# Substitutions in an antibody Fv against Profilin-2

A tyrosine on a helix of Profilin-2 (isoform 2, from Gnathostomata) lay at the centre of the site covered by the starting antibody Fv.

Target sequence: MAGWQSYVDNLMCDGCCQEAAIVGYCDAKYVWAATAGGVFQSITPVEIDMIVGKDREGFFTNGLTLGAKKCSVIRDSLYVDGDCTMDIRTKSQGGEPTYNVAVGRAGRALVIVMGKEGVHAGTINKKTYELALYLKRSVTNLYLAS

Starting design: VH: QVQLQESGPGLVKPSETLSLTCTVSGFLIREDAYHWVRQAPGKGLEWLGVIFLETFKLYNTPFTSRLTISVDTSKNQFSLKLSSVTAADTAVYYCAREDETHFTHWGQGTLVTVSS VL: EIVLTQSPDFQSVTPKEKVTITCRASQSVRIGLHWYQQKPDQSPKLLIKHASELVSGIPSRFSGSGSGTDFTLTINSLEAEDAATYYCQQDWSAIPTFGQGTKLEIK

Structure prediction before any mutation:
């Protein structure tokens, strides 16, 4: 999906984000575009199902993974009209920092953004939310990409 | 009724920064996507970039190092700054509003000449 | 980058004739292609959206067709006021692009 990579690249331009991805969760359930060299490029259909699945409680206890990276779910409003976001935080493995992640639901796609060390969850959520809203307005792009 | 109007200096010296403002009336700028498009004399249209809300910005690839688009919601305006200009940046500059179909509302355009 | 190539670059036409302008995309844009008219010293005006949807207030002599990579704008009975430059534009990719333009002049 050549056209989707520009959104990923743009999210990276302000220096707040370490990686981003656009991911299908309907019939095109795979990564459409992602930052090269990060974990989001390896997100699997099973991991996507955990994000979008009907069980909105289990991941608070059991966590989830993104490209095999273990994460905690902090807040879930993915199916709440007017929000359509989740807040996620990576788990430290081997003493590394934790990073804030947001997921935004945009029609047939998810926007997923990971912040750099020390970037506040609210900043990442806002960036994710605003791109998701922009993509929803571009019905042609979202509809045709699937 | 005028809904979008560009303003700013018509003459900019080489190597300086081109600065334009688009004033929007009849729409709240924070509710829609707003674009800059330019047209060199006798040439076609070139898309420069978009701003949506406060944080989403996307710039055309050749301009990513020189272009800044910003918004002032209290004045219902958005602005363009293009640094390190040359004669190749001489053009009519348009602001445009996107709804669900691209570029349904355009300003009248303002000519900016880059000359010593 | 998706390149749009229009044909012809220029055409001198007689009123009442049928005029056809083409736009070819370097890769599929499905129906994410739009047509604009620009008269001298004016801003562009949207004519056709999504390849074939006539915009409200645009005369029915204008029509659009195509999908994927090959698109056509047709003016079925040219009027003198239709002398202008016509542009195609795609929004399939995040970075929109325009064709180089087709200038129509009246003989």

All structures and changes in binding were computed, and none was checked by experiment. Numbering runs sequentially along each chain and follows no antibody scheme.

That tyrosine, target Y134, was surrounded by heavy A33, V50, F52 and F56. Nearby, heavy D32 formed a salt bridge with target R137, while heavy L58 and light A94 rested on the target's N-terminal helix. Each mutant was made from, and compared with, the best design so far, called the incumbent.

## Light I31->M

Light I31, in CDR-L1, had no steady contact with the target. The predicted effect of light I31->M was neutral for binding, and the starting design remained the incumbent. The methionine only grazed target S146, probably too lightly to matter.

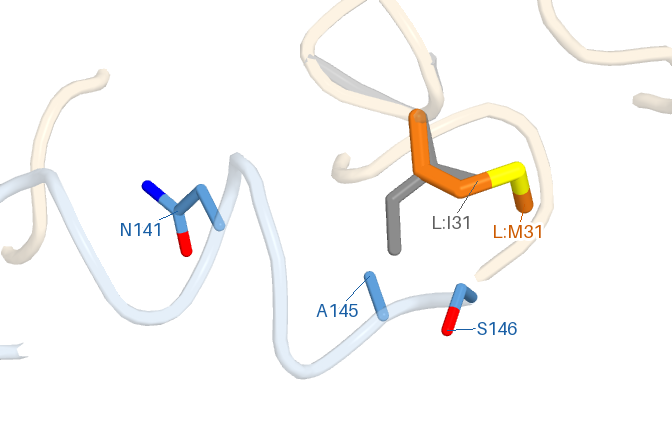
Light I31->M near target N141, A145 and S146, with the old binder laid onto the new pose (old side chain gray, new one orange, target residues blue). These views use one predicted model apiece and draw its polar contacts as dashes; a bond that most other predictions lack is treated as absent in the text.

## Heavy F56->K

Heavy F56, in CDR-H2, lay against target L131 and Y134. When heavy F56->K was assessed, the mutant was predicted to underperform the incumbent by a wide margin. It could not be placed reliably on the target. A charged, flexible lysine was presumably a poor replacement for a ring covering a hydrophobic patch.

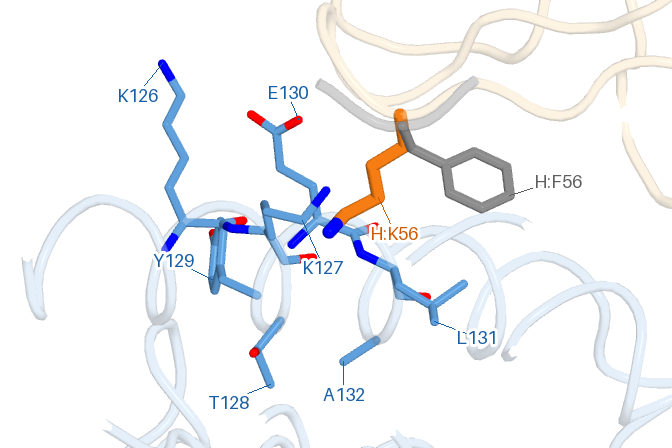
Heavy F56->K laid onto the earlier design's pose, near target K127, E130 and L131.

## Heavy E100->W / light W92->L

Heavy E100, in CDR-H3, brushed target R137, and light W92, in CDR-L3, brushed target T140. Under heavy E100->W / light W92->L, predicted affinity went down. No dependable structure emerged to explain the loss, and this mutant alone could not separate the two substitutions.

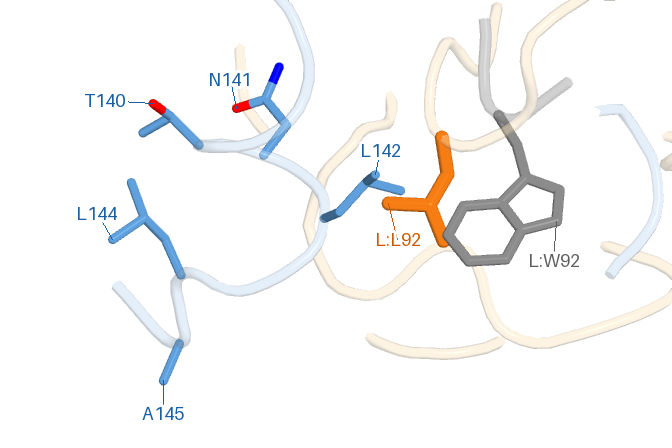
Light W92->L near target T140, N141 and L144.

## Heavy V50->W / heavy F52->L

Both CDR-H2 residues rested on target Y134, and heavy F52 also covered target L133 and R137. With heavy V50->W / heavy F52->L introduced, computed affinity fell sharply. The binding geometry became uncertain. Tryptophan may have crowded the tyrosine, or leucine may have failed to replace the broad aromatic face.

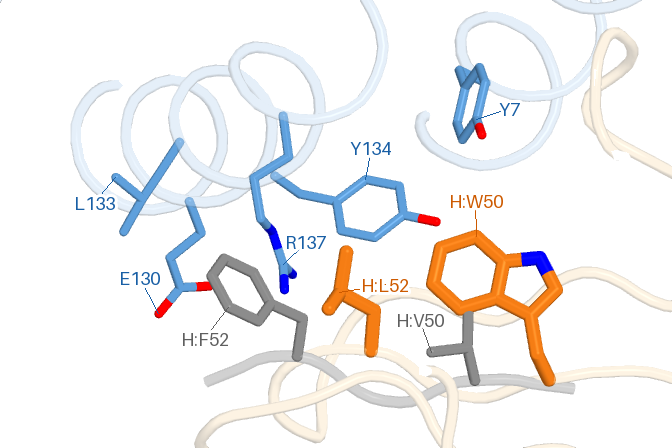
Heavy V50->W / heavy F52->L near target L133, Y134 and R137.

## Heavy T55->Y / light A94->W

Heavy T55 hydrogen-bonded to target E130, and light A94 sat against target Y7. For the mutant heavy T55->Y / light A94->W, predicted affinity decreased relative to the incumbent. No reliable pose was obtained. Both substitutions put a large ring where a small residue already met the target, so either could have caused crowding.

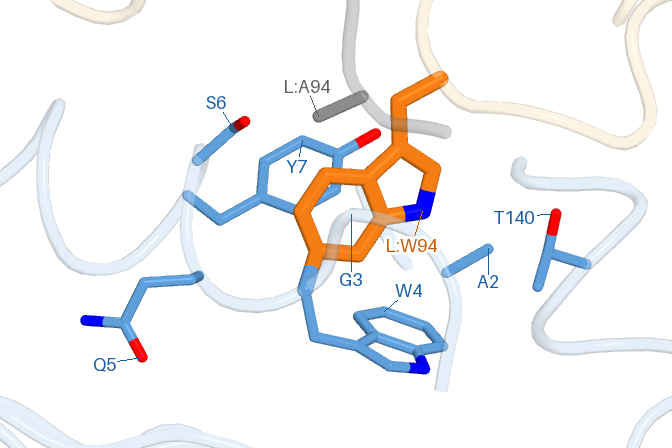
Light A94->W near target G3, W4, S6 and Y7.

## Light W92->L

Light W92, in glancing contact with target T140, was now replaced on its own. For light W92->L, the computed binding verdict was neutral, and the starting design was retained. Leucine made a similarly faint contact with target N141. This suggested that the earlier paired loss came from heavy E100->W, alone or through the combination.

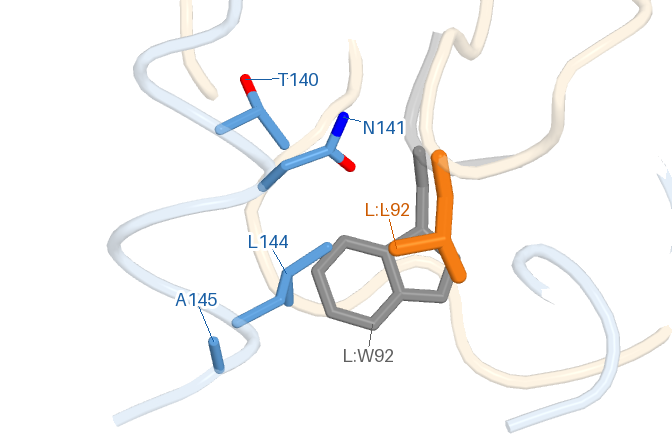
Light W92->L beside target T140, N141, L144 and A145.

## Light D91->H

Light D91, in CDR-L3, only just reached target T140. The predicted effect of light D91->H was strongly favorable for binding, and the mutant became the incumbent. Histidine lightly touched target Y7, Y134 and N141, and light A94 gained a backbone hydrogen bond to target S6. A largely uncharged polar ring may have suited the space near the tyrosines better than a carboxylate, which is costly to shield from water. Its faint contacts alone did not explain so large a gain.

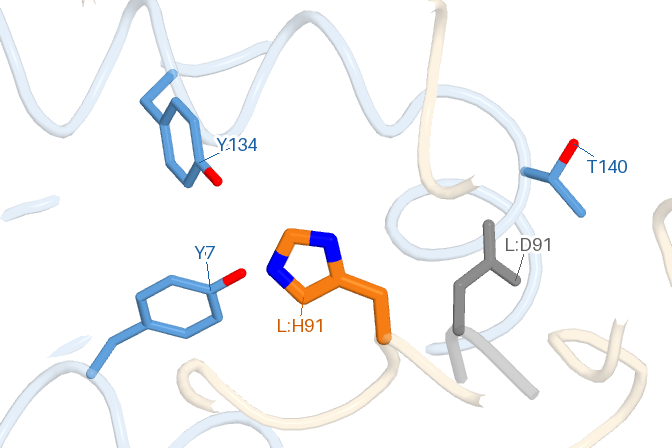
Light D91->H near target Y7, Y134 and T140.

## Heavy L58->F / light A94->P

Heavy L58 leaned on target N10, while light A94 lay against target S6 and Y7, with a backbone hydrogen bond to the serine. On assessment, heavy L58->F / light A94->P was predicted to underperform the incumbent. Phenylalanine contacted target S6 and N10, and proline met target G3 and Y7 without the bond to the serine, perhaps because proline lacks an amide hydrogen. Heavy K57 gained a backbone hydrogen bond to target N10, but heavy E98 lost its hydrogen bond to target Y134. Either substitution could have been responsible.

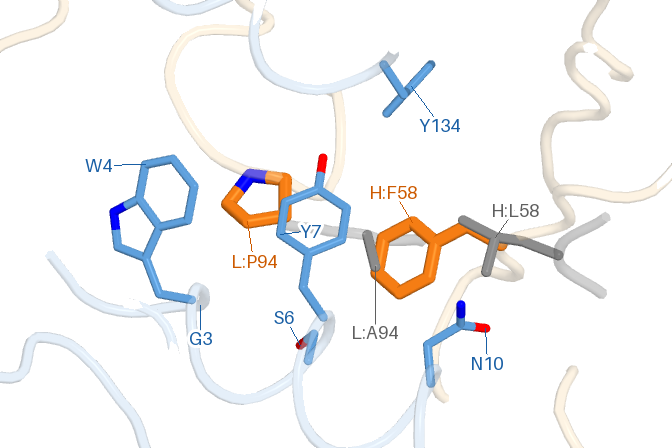
Heavy L58->F / light A94->P near target G3, S6, Y7 and N10.

## Light H91->W / light I95->Q

Light H91 grazed target Y7, Y134 and N141, whereas light I95 had no consistent contact. Under light H91->W / light I95->Q, modelled affinity went down steeply. Tryptophan brushed target Y134 and T140, and glutamine brushed target S6. Light A94 lost its packing and backbone hydrogen bond with that serine, although heavy K57 gained a backbone bond to target N10. Added bulk or the loss of a hydrophobic side chain may have shifted CDR-L3.

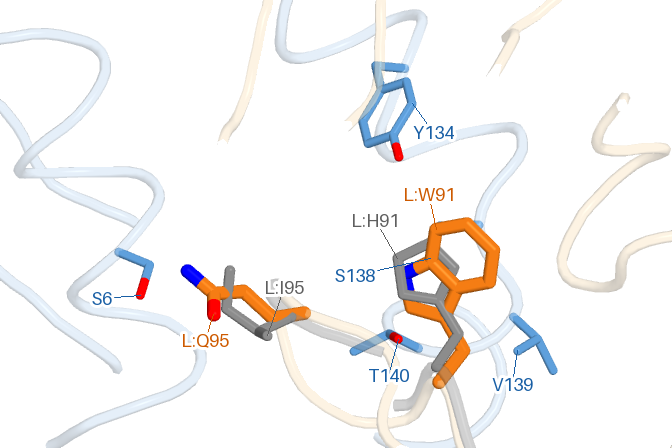
Light H91->W / light I95->Q near target S6, Y134 and T140, with the old binder laid onto the new pose.

## Heavy K57->R / heavy L58->I

In the incumbent, heavy K57 made no steady contact and heavy L58 rested on target N10. With heavy K57->R / heavy L58->I introduced, predicted affinity rose greatly, and both substitutions were carried forward. The arginine made a backbone hydrogen bond to target N10, isoleucine contacted target Y7 as well as N10, and light W92 settled against target W4. The beta-branched isoleucine may have fitted the N-terminal helix more closely, although neither substitution was tested alone.

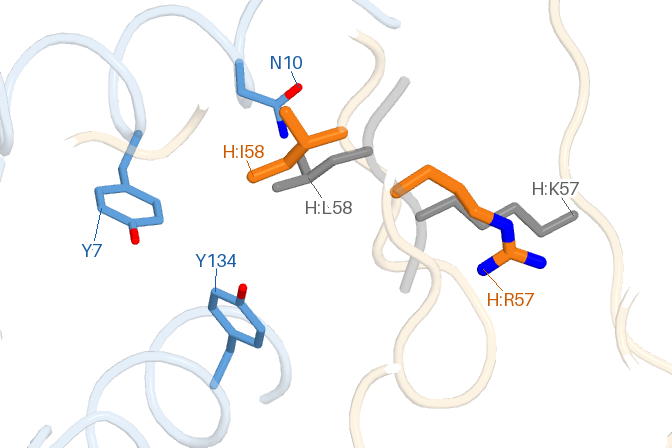
Heavy K57->R / heavy L58->I near target Y7, N10 and Y134.

## Heavy A33->P / heavy T55->I

Heavy A33, in CDR-H1, contacted target Y134. Heavy T55 lay against target K126 and made both side-chain and backbone hydrogen bonds to target E130. For heavy A33->P / heavy T55->I, computed affinity increased relative to the incumbent, which this mutant replaced.

Proline covered target Y134 and R137, while isoleucine reached target K126 and K127 and kept the backbone bond to E130. At target R137, heavy E31 gained a backbone hydrogen bond and heavy E98 lost a salt bridge. Wider packing along the aliphatic parts of the arginine and lysines plausibly outweighed the lost polar contacts, but the credit could not be divided.

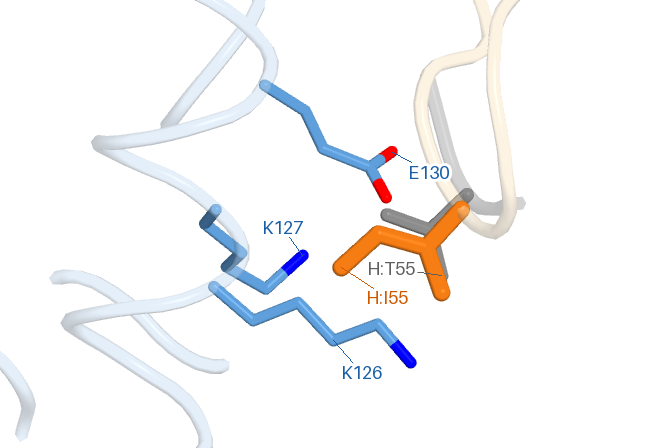
Heavy T55->I near target K126, K127 and E130.

## Heavy I58->F

Heavy I58 sat against target Y7 and N10. Once assessed, heavy I58->F was expected to underperform the incumbent. The ring kept both contacts and added target S6, and heavy I55 and R57 also gained contacts. However, heavy E98 lost its hydrogen bond and packing with target Y134, and heavy F56 lost its packing against target E130. The larger residue may have unsettled the centre of the interface, consistent with the earlier mutant carrying phenylalanine here.

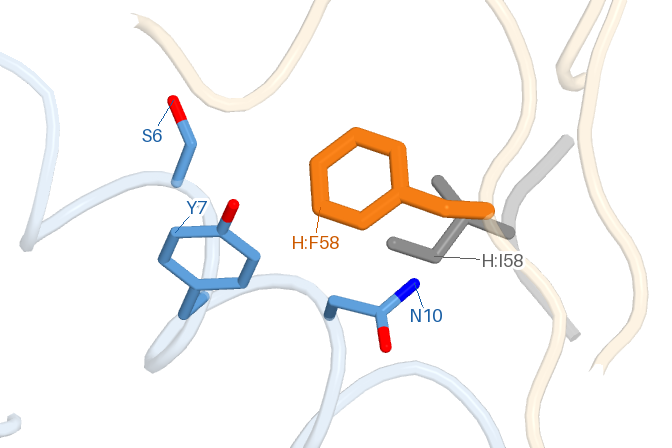
Heavy I58->F near target S6, Y7 and N10.

## Heavy E100->Q / light S93->W

Heavy E100 skimmed target R137, and light S93 lightly touched target G3, S6 and Y7. For heavy E100->Q / light S93->W, the predicted binding verdict was unfavorable. Glutamine grazed target R137 and S138, and tryptophan lay on target A2 and G3. Heavy R57 and light W92 gained contacts, but heavy E98 lost its packing against target Y134 and its backbone hydrogen bond to R137. Whichever substitution caused this, gains at the rim apparently did not repay losses at the centre.

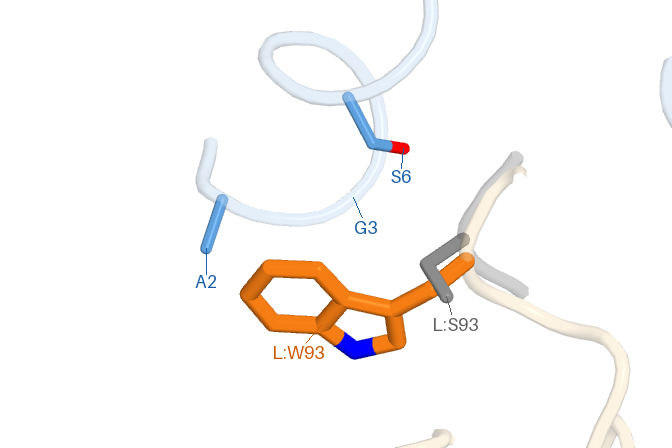
Light S93->W near target A2, G3 and S6.

## Heavy T101->W / light S93->F

Heavy T101 made faint contact with target S138 and N141, as light S93 did with target G3, S6 and Y7. The computed effect of heavy T101->W / light S93->F was unfavorable for binding. Tryptophan pressed against target Y7, Y134, L135 and S138, and phenylalanine against target A2 and G3. Heavy E98 lost the same contacts as in the preceding mutant, and light H91 lost a hydrogen bond to target Y134. One or both rings probably displaced existing partners of that tyrosine.

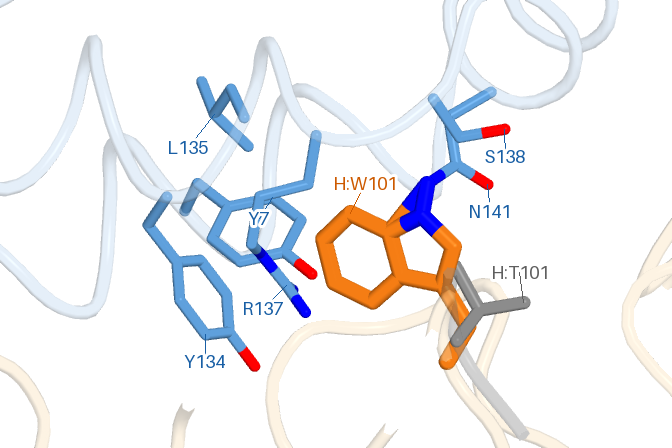
Heavy T101->W near target Y7, Y134, L135 and S138.

## Heavy F56->K in the later incumbent

Heavy F56 now covered target E130, L131 and Y134 and formed a backbone hydrogen bond to the glutamate. Under heavy F56->K, predicted affinity went down sharply. Again the complex could not be modelled with confidence. Any attraction between lysine and target E130 seemingly could not make up for the missing hydrophobic ring.

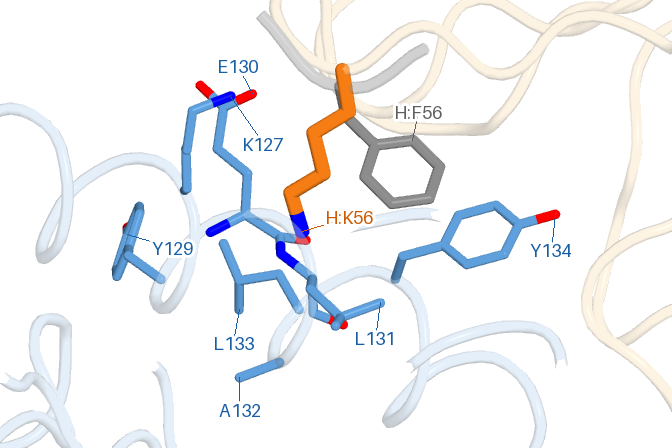
Heavy F56->K laid onto the earlier design's pose, near target E130, L131 and Y134.

## Heavy I55->W

Heavy I55 lay along target K126 and K127, with a backbone hydrogen bond to target E130. With heavy I55->W introduced, modelled affinity fell far below that of the incumbent. Tryptophan kept the bond and contacted target K126 and E130, but no longer K127, and heavy L53 lost its packing against target L133. The indole was probably too bulky for CDR-H2 to lie flush on the helix, which would also fit the earlier paired mutant with tyrosine here.

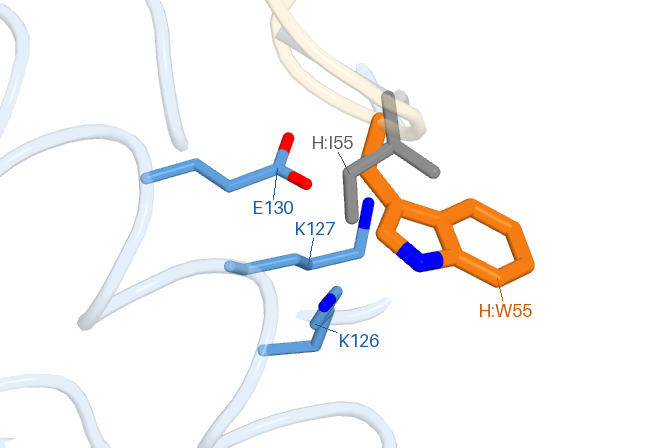
Heavy I55->W near target K126, K127 and E130.

## The final design and what the target wants

The best design combined light D91->H with heavy A33->P / T55->I / K57->R / L58->I, and it was predicted to bind far better than the starting Fv, through a confidently modelled interface.

Final design: VH: QVQLQESGPGLVKPSETLSLTCTVSGFLIREDPYHWVRQAPGKGLEWLGVIFLEIFRIYNTPFTSRLTISVDTSKNQFSLKLSSVTAADTAVYYCAREDETHFTHWGQGTLVTVSS VL: EIVLTQSPDFQSVTPKEKVTITCRASQSVRIGLHWYQQKPDQSPKLLIKHASELVSGIPSRFSGSGSGTDFTLTINSLEAEDAATYYCQQHWSAIPTFGQGTKLEIK

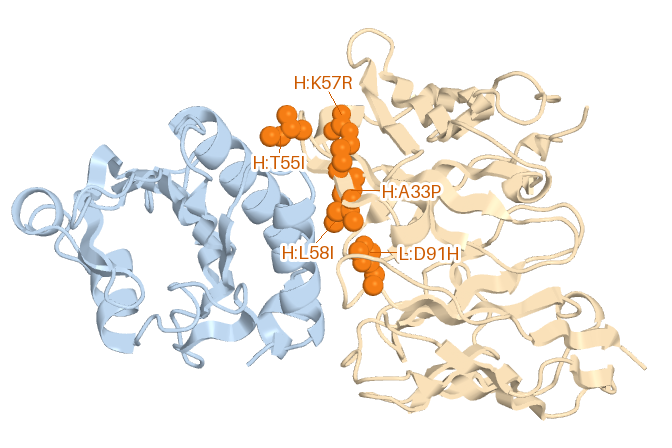
The whole final complex, with the target pale blue, the binder pale orange and the side chains that differ from the start as orange spheres.

The predictions favored a close enclosure of target Y134, with aromatic rings at heavy F52 and F56, a compact residue at heavy P33, and hydrogen bonds from heavy E98 and light H91. Single substitutions gave the clearest support for heavy F56 and light H91. On either side, acidic heavy D32 and E54 paired with target R137 and K126, respectively, although neither was varied.

Around this core, the predictions favored medium-sized branched side chains: heavy I55 against target K126 and K127, and heavy I58 against target Y7 and N10. Small light A94 lay close enough for a backbone hydrogen bond to target S6, while light positions 31 and 92 each tolerated another hydrophobic residue.

They disfavored lysine at heavy 56, tryptophan at heavy 55 and phenylalanine at heavy 58. Large rings at heavy 50, 100 and 101 or light 91, 93 and 94 also accompanied losses, though only in paired substitutions. Extra contact was predicted to be a poor trade whenever it loosened the hold on target Y134.